Reshaping a nanobody against a DUF4160 protein

The surface that this nanobody covered, on a DUF4160 domain-containing protein from Pseudomonadota, consisted of a largely hydrophobic strand, the turn following it and one face of a neighbouring helix. The structures and binding effects described here, however plausible, came from computation and were not measured.

Target sequence: MLPFRLTVLRVVGLRFHFYSDEGTEPAHIHVDAGDAECKFWLSPVALARNRGMSAVDIRKIERLVYEYQVFLLEKYDDFQRQ

Starting nanobody: QVQLVESVGGLVQPGDSLRLSCAASGPIDDVIAFAWFRQVPGKEREFVSHILSGDPTFYADSVEGRFTISRDSAKRTVYLQMNTLAPEDTAAYYCAADTGIDIGVDDPDDYDSWGQGTLVTVSS

A model of the two together, with the target as the first chain:
Amino acid sequence: MLPFRLTVLRVVGLRFHFYSDEGTEPAHIHVDAGDAECKFWLSPVALARNRGMSAVDIRKIERLVYEYQVFLLEKYDDFQRQ
Amino acid sequence: QVQLVESVGGLVQPGDSLRLSCAASGPIDDVIAFAWFRQVPGKEREFVSHILSGDPTFYADSVEGRFTISRDSAKRTVYLQMNTLAPEDTAAYYCAADTGIDIGVDDPDDYDSWGQGTLVTVSS
Repeated sequence: MLPFRLTVLRVVGLRFHFYSDEGTEPAHIHVDAGDAECKFWLSPVALARNRGMSAVDIRKIERLVYEYQVFLLEKYDDFQRQ
Repeated sequence: QVQLVESVGGLVQPGDSLRLSCAASGPIDDVIAFAWFRQVPGKEREFVSHILSGDPTFYADSVEGRFTISRDSAKRTVYLQMNTLAPEDTAAYYCAADTGIDIGVDDPDDYDSWGQGTLVTVSS
């Protein structure tokens, strides 16, 4: 089964998305900008993985994840139930 | 299909405040986000602020702390409270609505309904 992406939010050159085959993990969100990417847990918000984002970018992304947390959790639950 | 009409802007002095409103009509239940953009003649539209249906707000760095976006669902109205205005805030201000399935916050191409624009001039 091939995973696919669902983009749910784009802001300041960042793309927030889910993969279809990660429904057994705690709620999380993937974020990419060009070749850089990271992953945040949503409950509670915490950095899970960073591949190439600067420390400044990570702080900015963390703020965005907090601001959109309820929306992202709702989309995660809807997507993983599909 | 969603129609947006901005309030009259104005001419103000540096340091003044001004509140813009945006009246929404039509199938506004389909709207997932409202935003304000601004445009100086000869430049591209610049993102100002965004509000999701519900709660989350987001601001351009240049206005954060000075501007506040809000909405009143009963009045079908979105507001932009602009405090501590400076000459660099002079622009035509546009209200926008997004009826898509994903959220593009600060890209004007992600919004499918637009107001006609209203001029705010901050004297120098």

Residues are numbered sequentially along each chain, without an antibody numbering scheme. At the outset, the binder's CDR3 loop ran along the target from Val8 to Val12, pairing backbones and forming salt bridges with Arg10. Its CDR2 loop lay mainly against the target's helix, at Leu64, Glu67, Tyr68 and Phe71. Each mutant was made from, and compared with, the baseline, meaning the best design up to that point. Every swap was in the binder.

Following a swap to lysine in place of Ile32, in CDR1, the target was predicted to be bound better than by the starting design. Neither side chain touched the target consistently. The binder's Asp102 gained a contact with the target's Thr7, but that hardly explains the result. Lys32 joined the baseline.

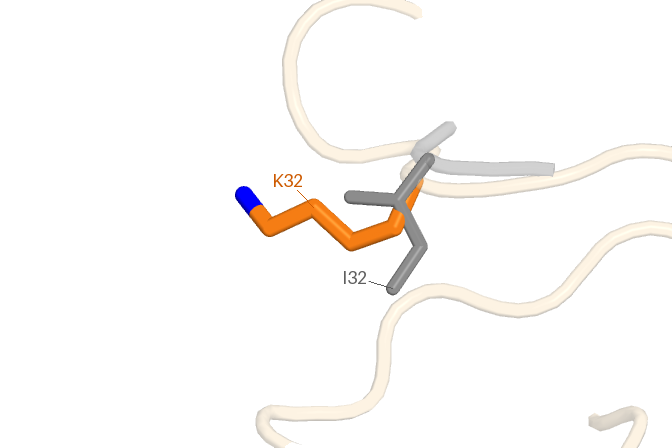
Lysine in place of Ile32, with no target residue near enough to draw; close-ups show old side chains in gray, new ones in orange and target residues in blue. Only one of the repeated predictions is pictured each time, with dashes for its possible hydrogen bonds; the text counts only contacts that most of the models share.

With leucine in place of Phe58, in CDR2, predicted binding was reduced. The phenylalanine had spanned the target's Val11, Val12 and Leu64, whereas leucine reached only Leu64. Being hydrophobic was apparently not enough without the reach to bridge strand and helix. Phe58 stayed.

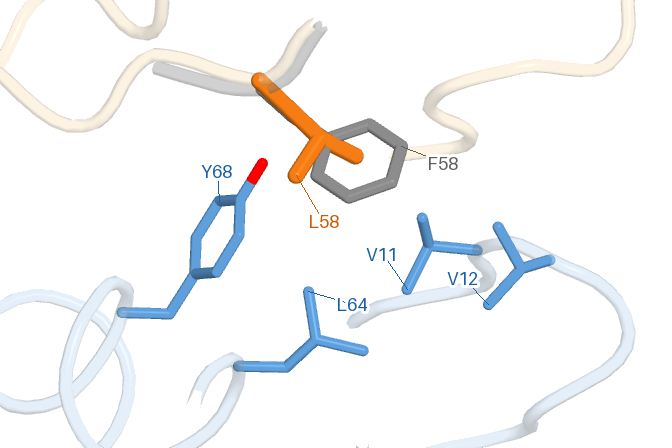
Leucine in place of Phe58, beside the target's Val11, Val12, Leu64 and Tyr68.

The computed affinity conferred by aspartate in place of Ile103, in CDR3, trailed far behind the baseline's. Isoleucine had nestled against the target's Leu9 and Phe71 while its backbone hydrogen-bonded to Val8 and Arg10. The mutant could not be placed reliably on the target, plausibly because burying a charge among nonpolar groups is costly. It was dropped.

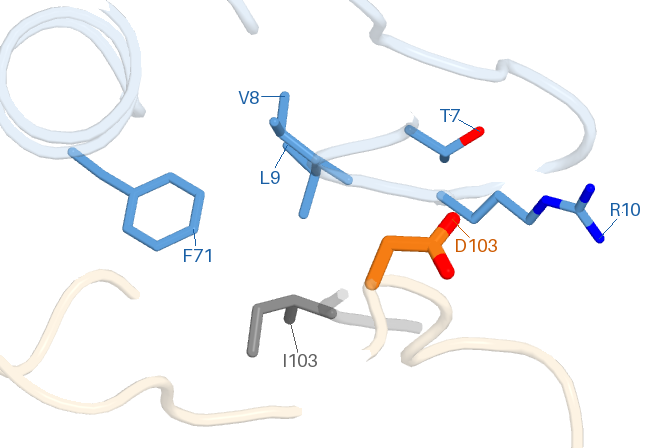
Aspartate in place of Ile103, with the target's Val8, Leu9, Arg10 and Phe71.

As a result of threonine in place of Ile103, predicted affinity was lost. Threonine kept the contact with the target's Leu9 and the backbone bond to Arg10, but gave up Phe71 and the bond to Val8, from which the binder's Asp102 also came away. Though branched like isoleucine, it is shorter and more polar, and probably filled the space less well. Ile103 remained.

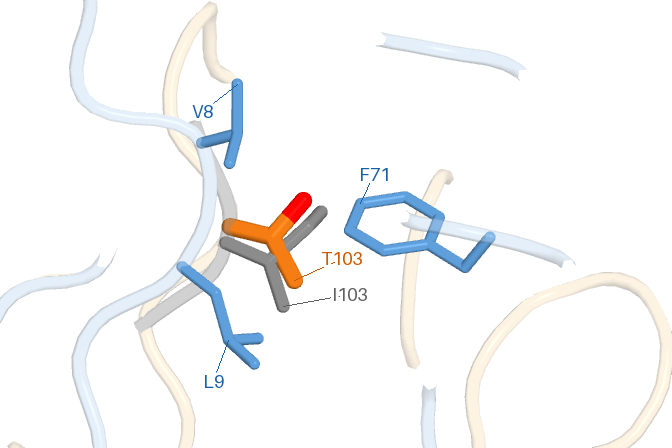
Threonine in place of Ile103, near the target's Val8, Leu9 and Phe71.

With glycine in place of Thr57 and tyrosine in place of Ile103, the modelled affinity fell steeply. Thr57's hydrogen bond to the target's Glu67, made through backbone, dwindled to a graze. Tyrosine touched the target's Val8, Leu9 and Phe71 and hydrogen-bonded to Lys75, yet lost the backbone bond to Val8. Elsewhere, the binder's Val105 gained Leu9, while Pro56 left Tyr68 and Asp102 left Val8. The ring may have disturbed the strand pairing, though glycine could share the blame. Neither was kept.

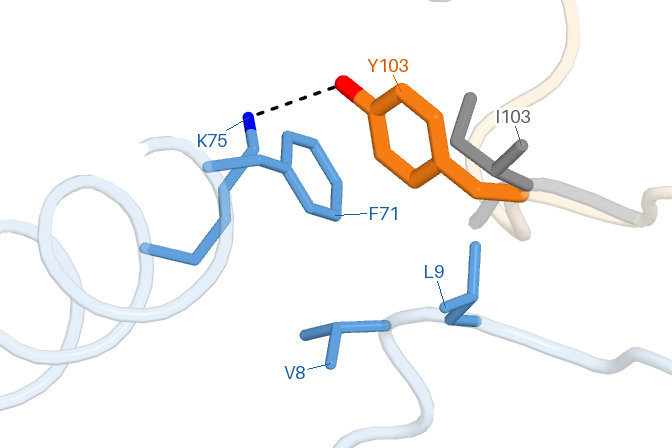
Tyrosine in place of Ile103, among the target's Val8, Leu9, Phe71 and Lys75.

In the mutant with valine in place of Phe58 and glutamate in place of Gly104, the predicted association was much weaker than the baseline's. No dependable bound arrangement emerged. Valine presumably lacked the ring's reach, and glutamate added bulk and charge where glycine had only brushed the target's Arg10. Either could have been responsible, and both were discarded.

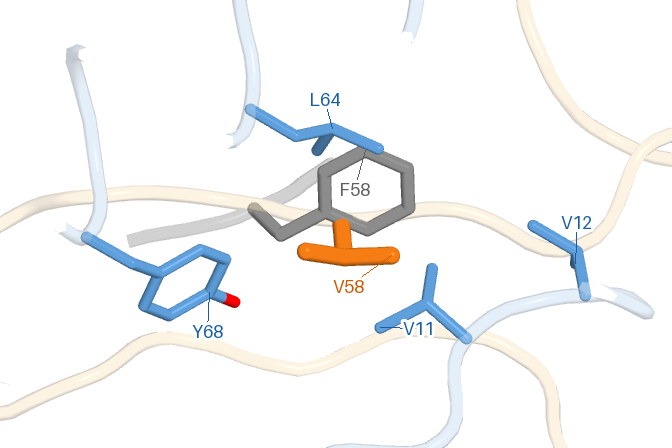
Valine in place of Phe58, with the target's Val11, Val12, Leu64 and Tyr68.

Following swaps to isoleucine in place of Pro56 and serine in place of Ile101, the target was expected to be bound better. Proline had rested on the target's Glu67 and Tyr68; isoleucine rested on Tyr68 alone, and the binder's Thr57 lost its bond to Glu67. Position 101 went from skimming the target's Lys75 to hydrogen-bonding with it through backbone. A better fit against the aromatic ring or the new bond might have helped. Both swaps entered the baseline.

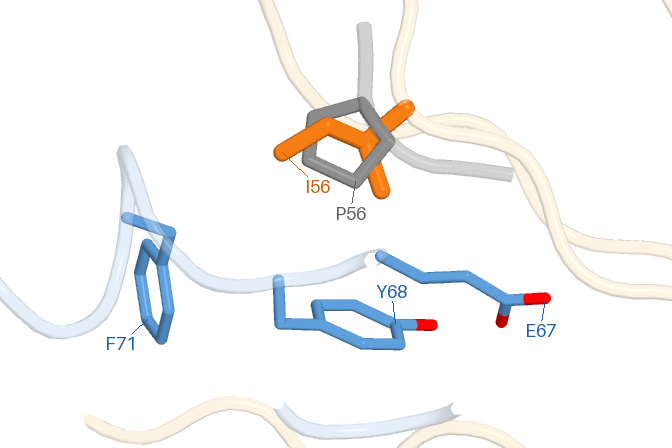
Isoleucine in place of Pro56, by the target's Glu67, Tyr68 and Phe71.

Predicted binding after tyrosine in place of Phe58 and phenylalanine in place of Gly104 was sharply reduced. Tyrosine kept the target's Val11 and Leu64 but exchanged Val12 for Glu67 and Tyr68. The new phenylalanine leaned on the target's Arg10, whose salt bridges to the binder's Asp102 and Asp110 disappeared, suggesting that the ring crowded them out. Asp102 also left Val8, and the binder's Glu64 came close to the like-charged Glu67 of the target. The pair was set aside.

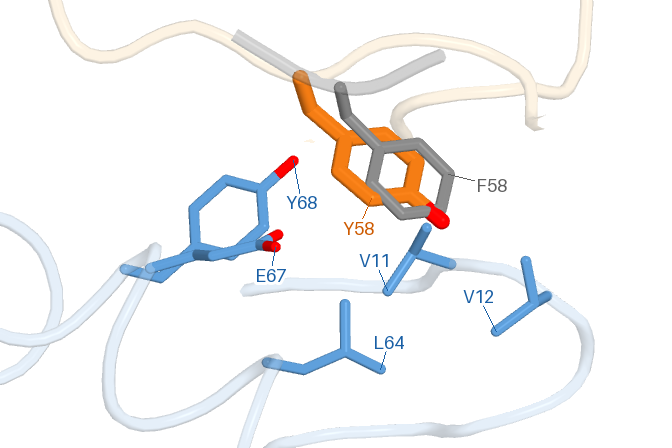
Tyrosine in place of Phe58, alongside the target's Val11, Val12, Leu64, Glu67 and Tyr68.

The modelled affinity conferred by serine in place of Gly104 and arginine in place of Asp106 fell far short of the baseline's. Aspartate had touched the target's Val11 and hydrogen-bonded to the backbone of Val12; the mutant had no trustworthy position on the target. Arginine cannot accept such a bond with its side chain and might be repelled by the target's Arg10, but losing glycine's flexibility may also have mattered. Neither swap was retained.

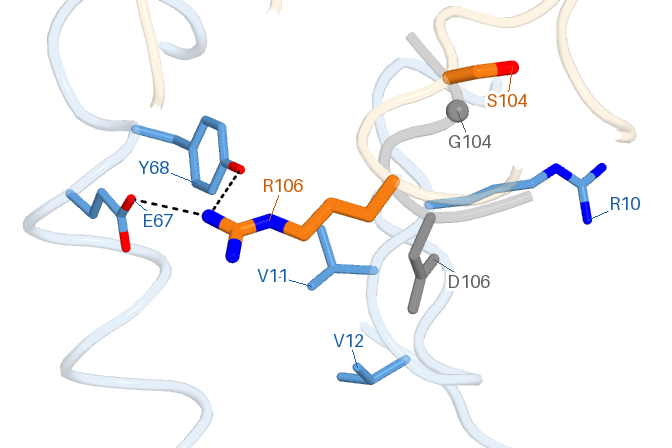
Arginine in place of Asp106 and serine in place of Gly104, near the target's Arg10, Val11 and Val12.

As a result of tyrosine in place of Thr57 and alanine in place of Ser101, predicted affinity was neither appreciably gained nor lost. Position 57 merely grazed the target's Glu67 either way. Position 101 lost its bond to the target's Lys75, and the binder's His50 stopped pressing against Tyr68. Unless the swaps offset each other, these contacts counted for little. The baseline stood.

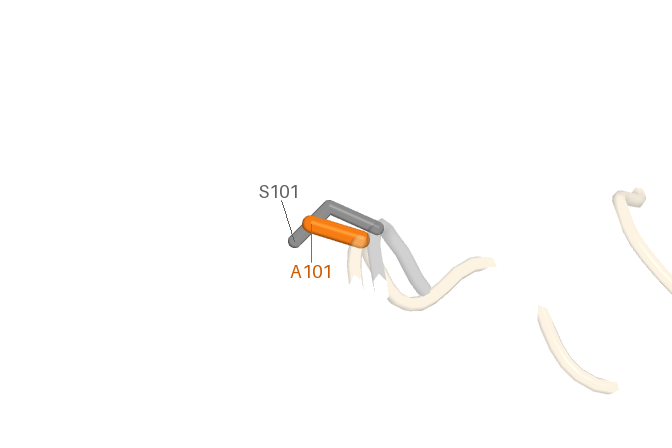
Alanine in place of Ser101, with no target residue close enough to show.

With tyrosine in place of Asp106, the computed affinity dropped greatly. No convincing complex was found. A bulky ring probably could not replace a compact hydrogen-bond acceptor at the backbone of the target's Val12, a reading that also fits the earlier arginine mutant. Asp106 was preserved.

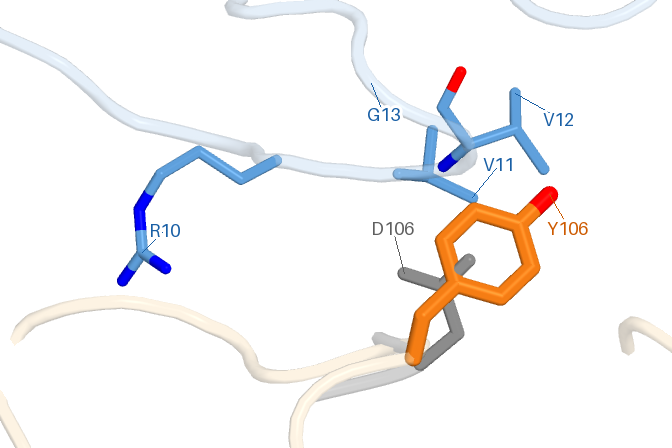
Tyrosine in place of Asp106, laid onto the earlier design's pose beside the target's Arg10, Val11, Val12 and Gly13.

In the mutant with glutamine in place of Leu52, in CDR2, binding was predicted to be much weaker. Leucine had lain against the target's Tyr68 and Phe71, and without it the binder's placement became uncertain. A polar amide likely made a poor partner for those rings. Leu52 stayed.

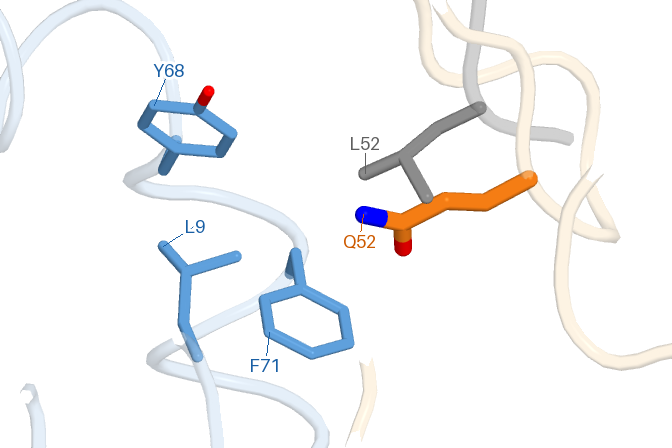
Glutamine in place of Leu52, with the target's Leu9, Tyr68 and Phe71.

Following a swap to valine in place of His50, in CDR2, the target was predicted to be bound far worse. Histidine had touched and hydrogen-bonded to the target's Tyr68, while valine made no lasting contact. The binder shifted: its Lys32 met Tyr68 and Phe71 and its Phe47 met Val12, but Leu52 left Phe71, Ile56 left Tyr68 and Asp102 left Val8. The histidine's bond may have set the binder's orientation, and the swap was not adopted.

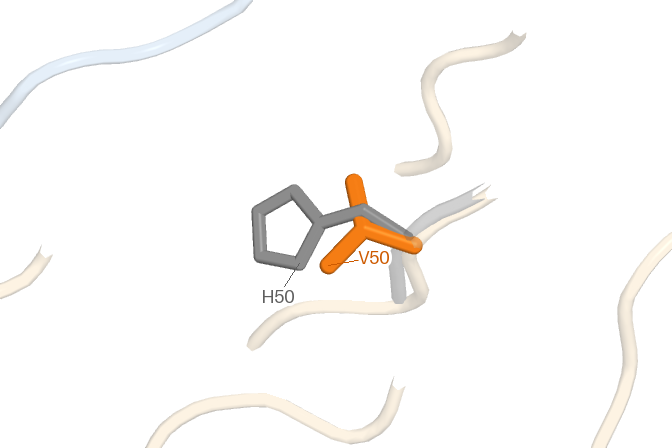
Valine in place of His50, with the old binder laid onto the new pose and no target residue near enough to draw.

Computed binding after arginine in place of Ile56 was greatly reduced. The contact with the target's Tyr68 gave way to a faint touch on Val70, and no salt bridge formed with nearby Glu67. Proline and isoleucine had both covered Tyr68, so the site seemed to suit compact nonpolar groups. Ile56 remained.

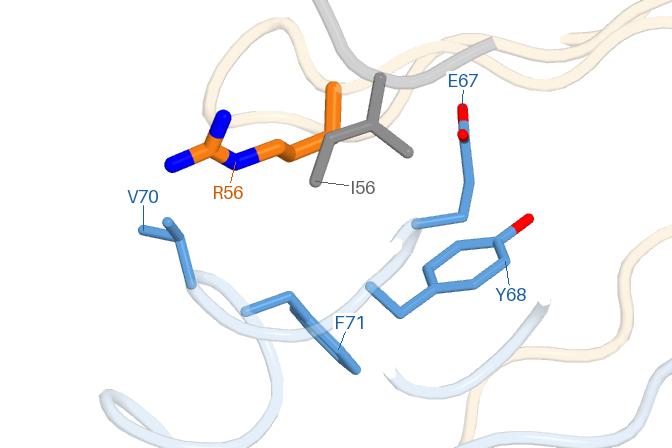
Arginine in place of Ile56, near the target's Glu67, Tyr68, Val70 and Phe71.

The predicted affinity conferred by glycine in place of Leu52 and serine in place of Asp110 lagged far behind the baseline's. Glycine scarcely reached the target's Tyr68 and lost Phe71, while serine touched Arg10 without aspartate's salt bridge. The binder moved, bringing its Ile56, Phe58 and Ile103 onto the target's Glu67, Lys60 and Tyr68, respectively. A hydrophobic anchor and a charge pair went together, so their effects could not be separated. Both swaps were dropped.

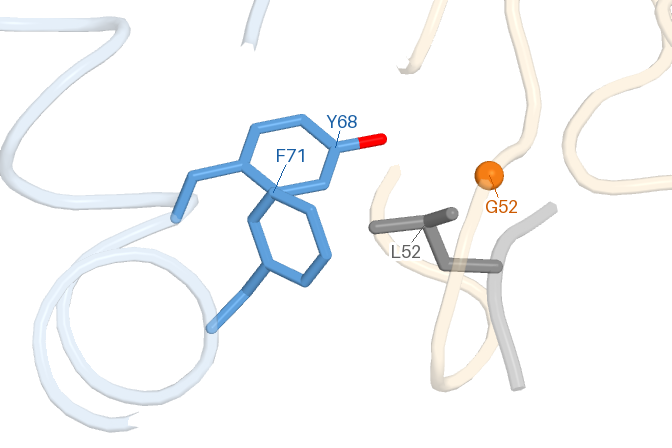
Glycine in place of Leu52, opposite the target's Tyr68 and Phe71.

As a result of glutamate in place of Asp98 and phenylalanine in place of Asp102, both in CDR3, predicted affinity was gained. Position 98 had no consistent target contact before or after. Phenylalanine gave up the salt bridge to the target's Arg10 but lay across Thr7, Val8 and Arg10. Meanwhile, the binder's His50 ceased pressing on Tyr68, keeping its hydrogen bond, and Asp106 left Val11. Covering the strand may have outweighed the lost charge pair, especially as Asp110 still engaged Arg10, though Glu98 could have contributed indirectly. Both were carried forward.

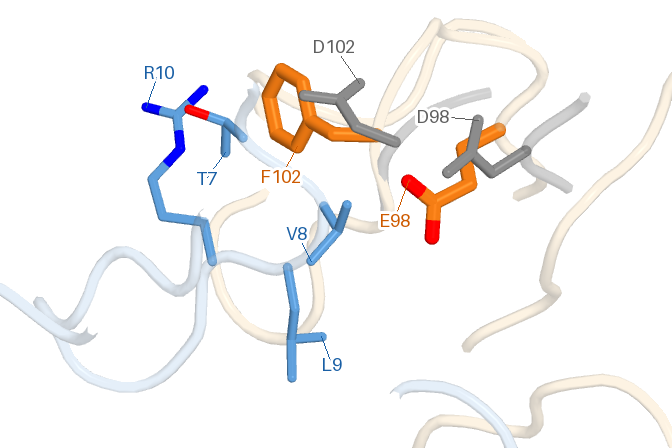
Phenylalanine in place of Asp102 and glutamate in place of Asp98, with the target's Thr7, Val8, Leu9 and Arg10.

That mutant was the best design overall. Carrying Lys32, Ile56, Glu98, Ser101 and Phe102, it had a confidently modelled interface and was predicted to bind far better than the starting nanobody.

Final nanobody: QVQLVESVGGLVQPGDSLRLSCAASGPIDDVKAFAWFRQVPGKEREFVSHILSGDITFYADSVEGRFTISRDSAKRTVYLQMNTLAPEDTAAYYCAAETGSFIGVDDPDDYDSWGQGTLVTVSS

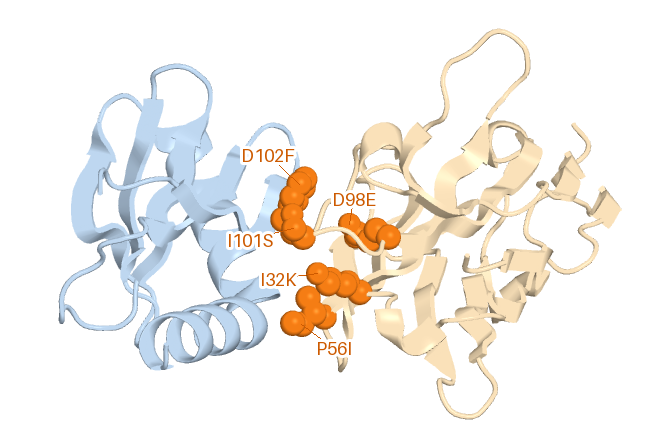
The final complex, with the target in pale blue, the binder in pale orange and side chains that differ from the start as orange spheres.

Along the target's strand, the predictions favored backbone pairing from the binder's Ile103 and Val105, with isoleucine fitting against Leu9 and Phe71, and a small acceptor, Asp106, at the backbone of Val12. They also favored a ring at binder position 102 and an acid at 110 facing Arg10, although neither position was changed alone. Against the helix, they favored the binder's His50 as a hydrogen-bond partner for Tyr68, nonpolar Leu52 and Ile56 on the aromatic face, and Phe58 bridging Leu64 to the valines. They argued against putting polar or charged groups in those hydrophobic sites, shrinking Phe58 or placing bulk at 106. Glycine looked safest at 104, though every replacement there came with another swap.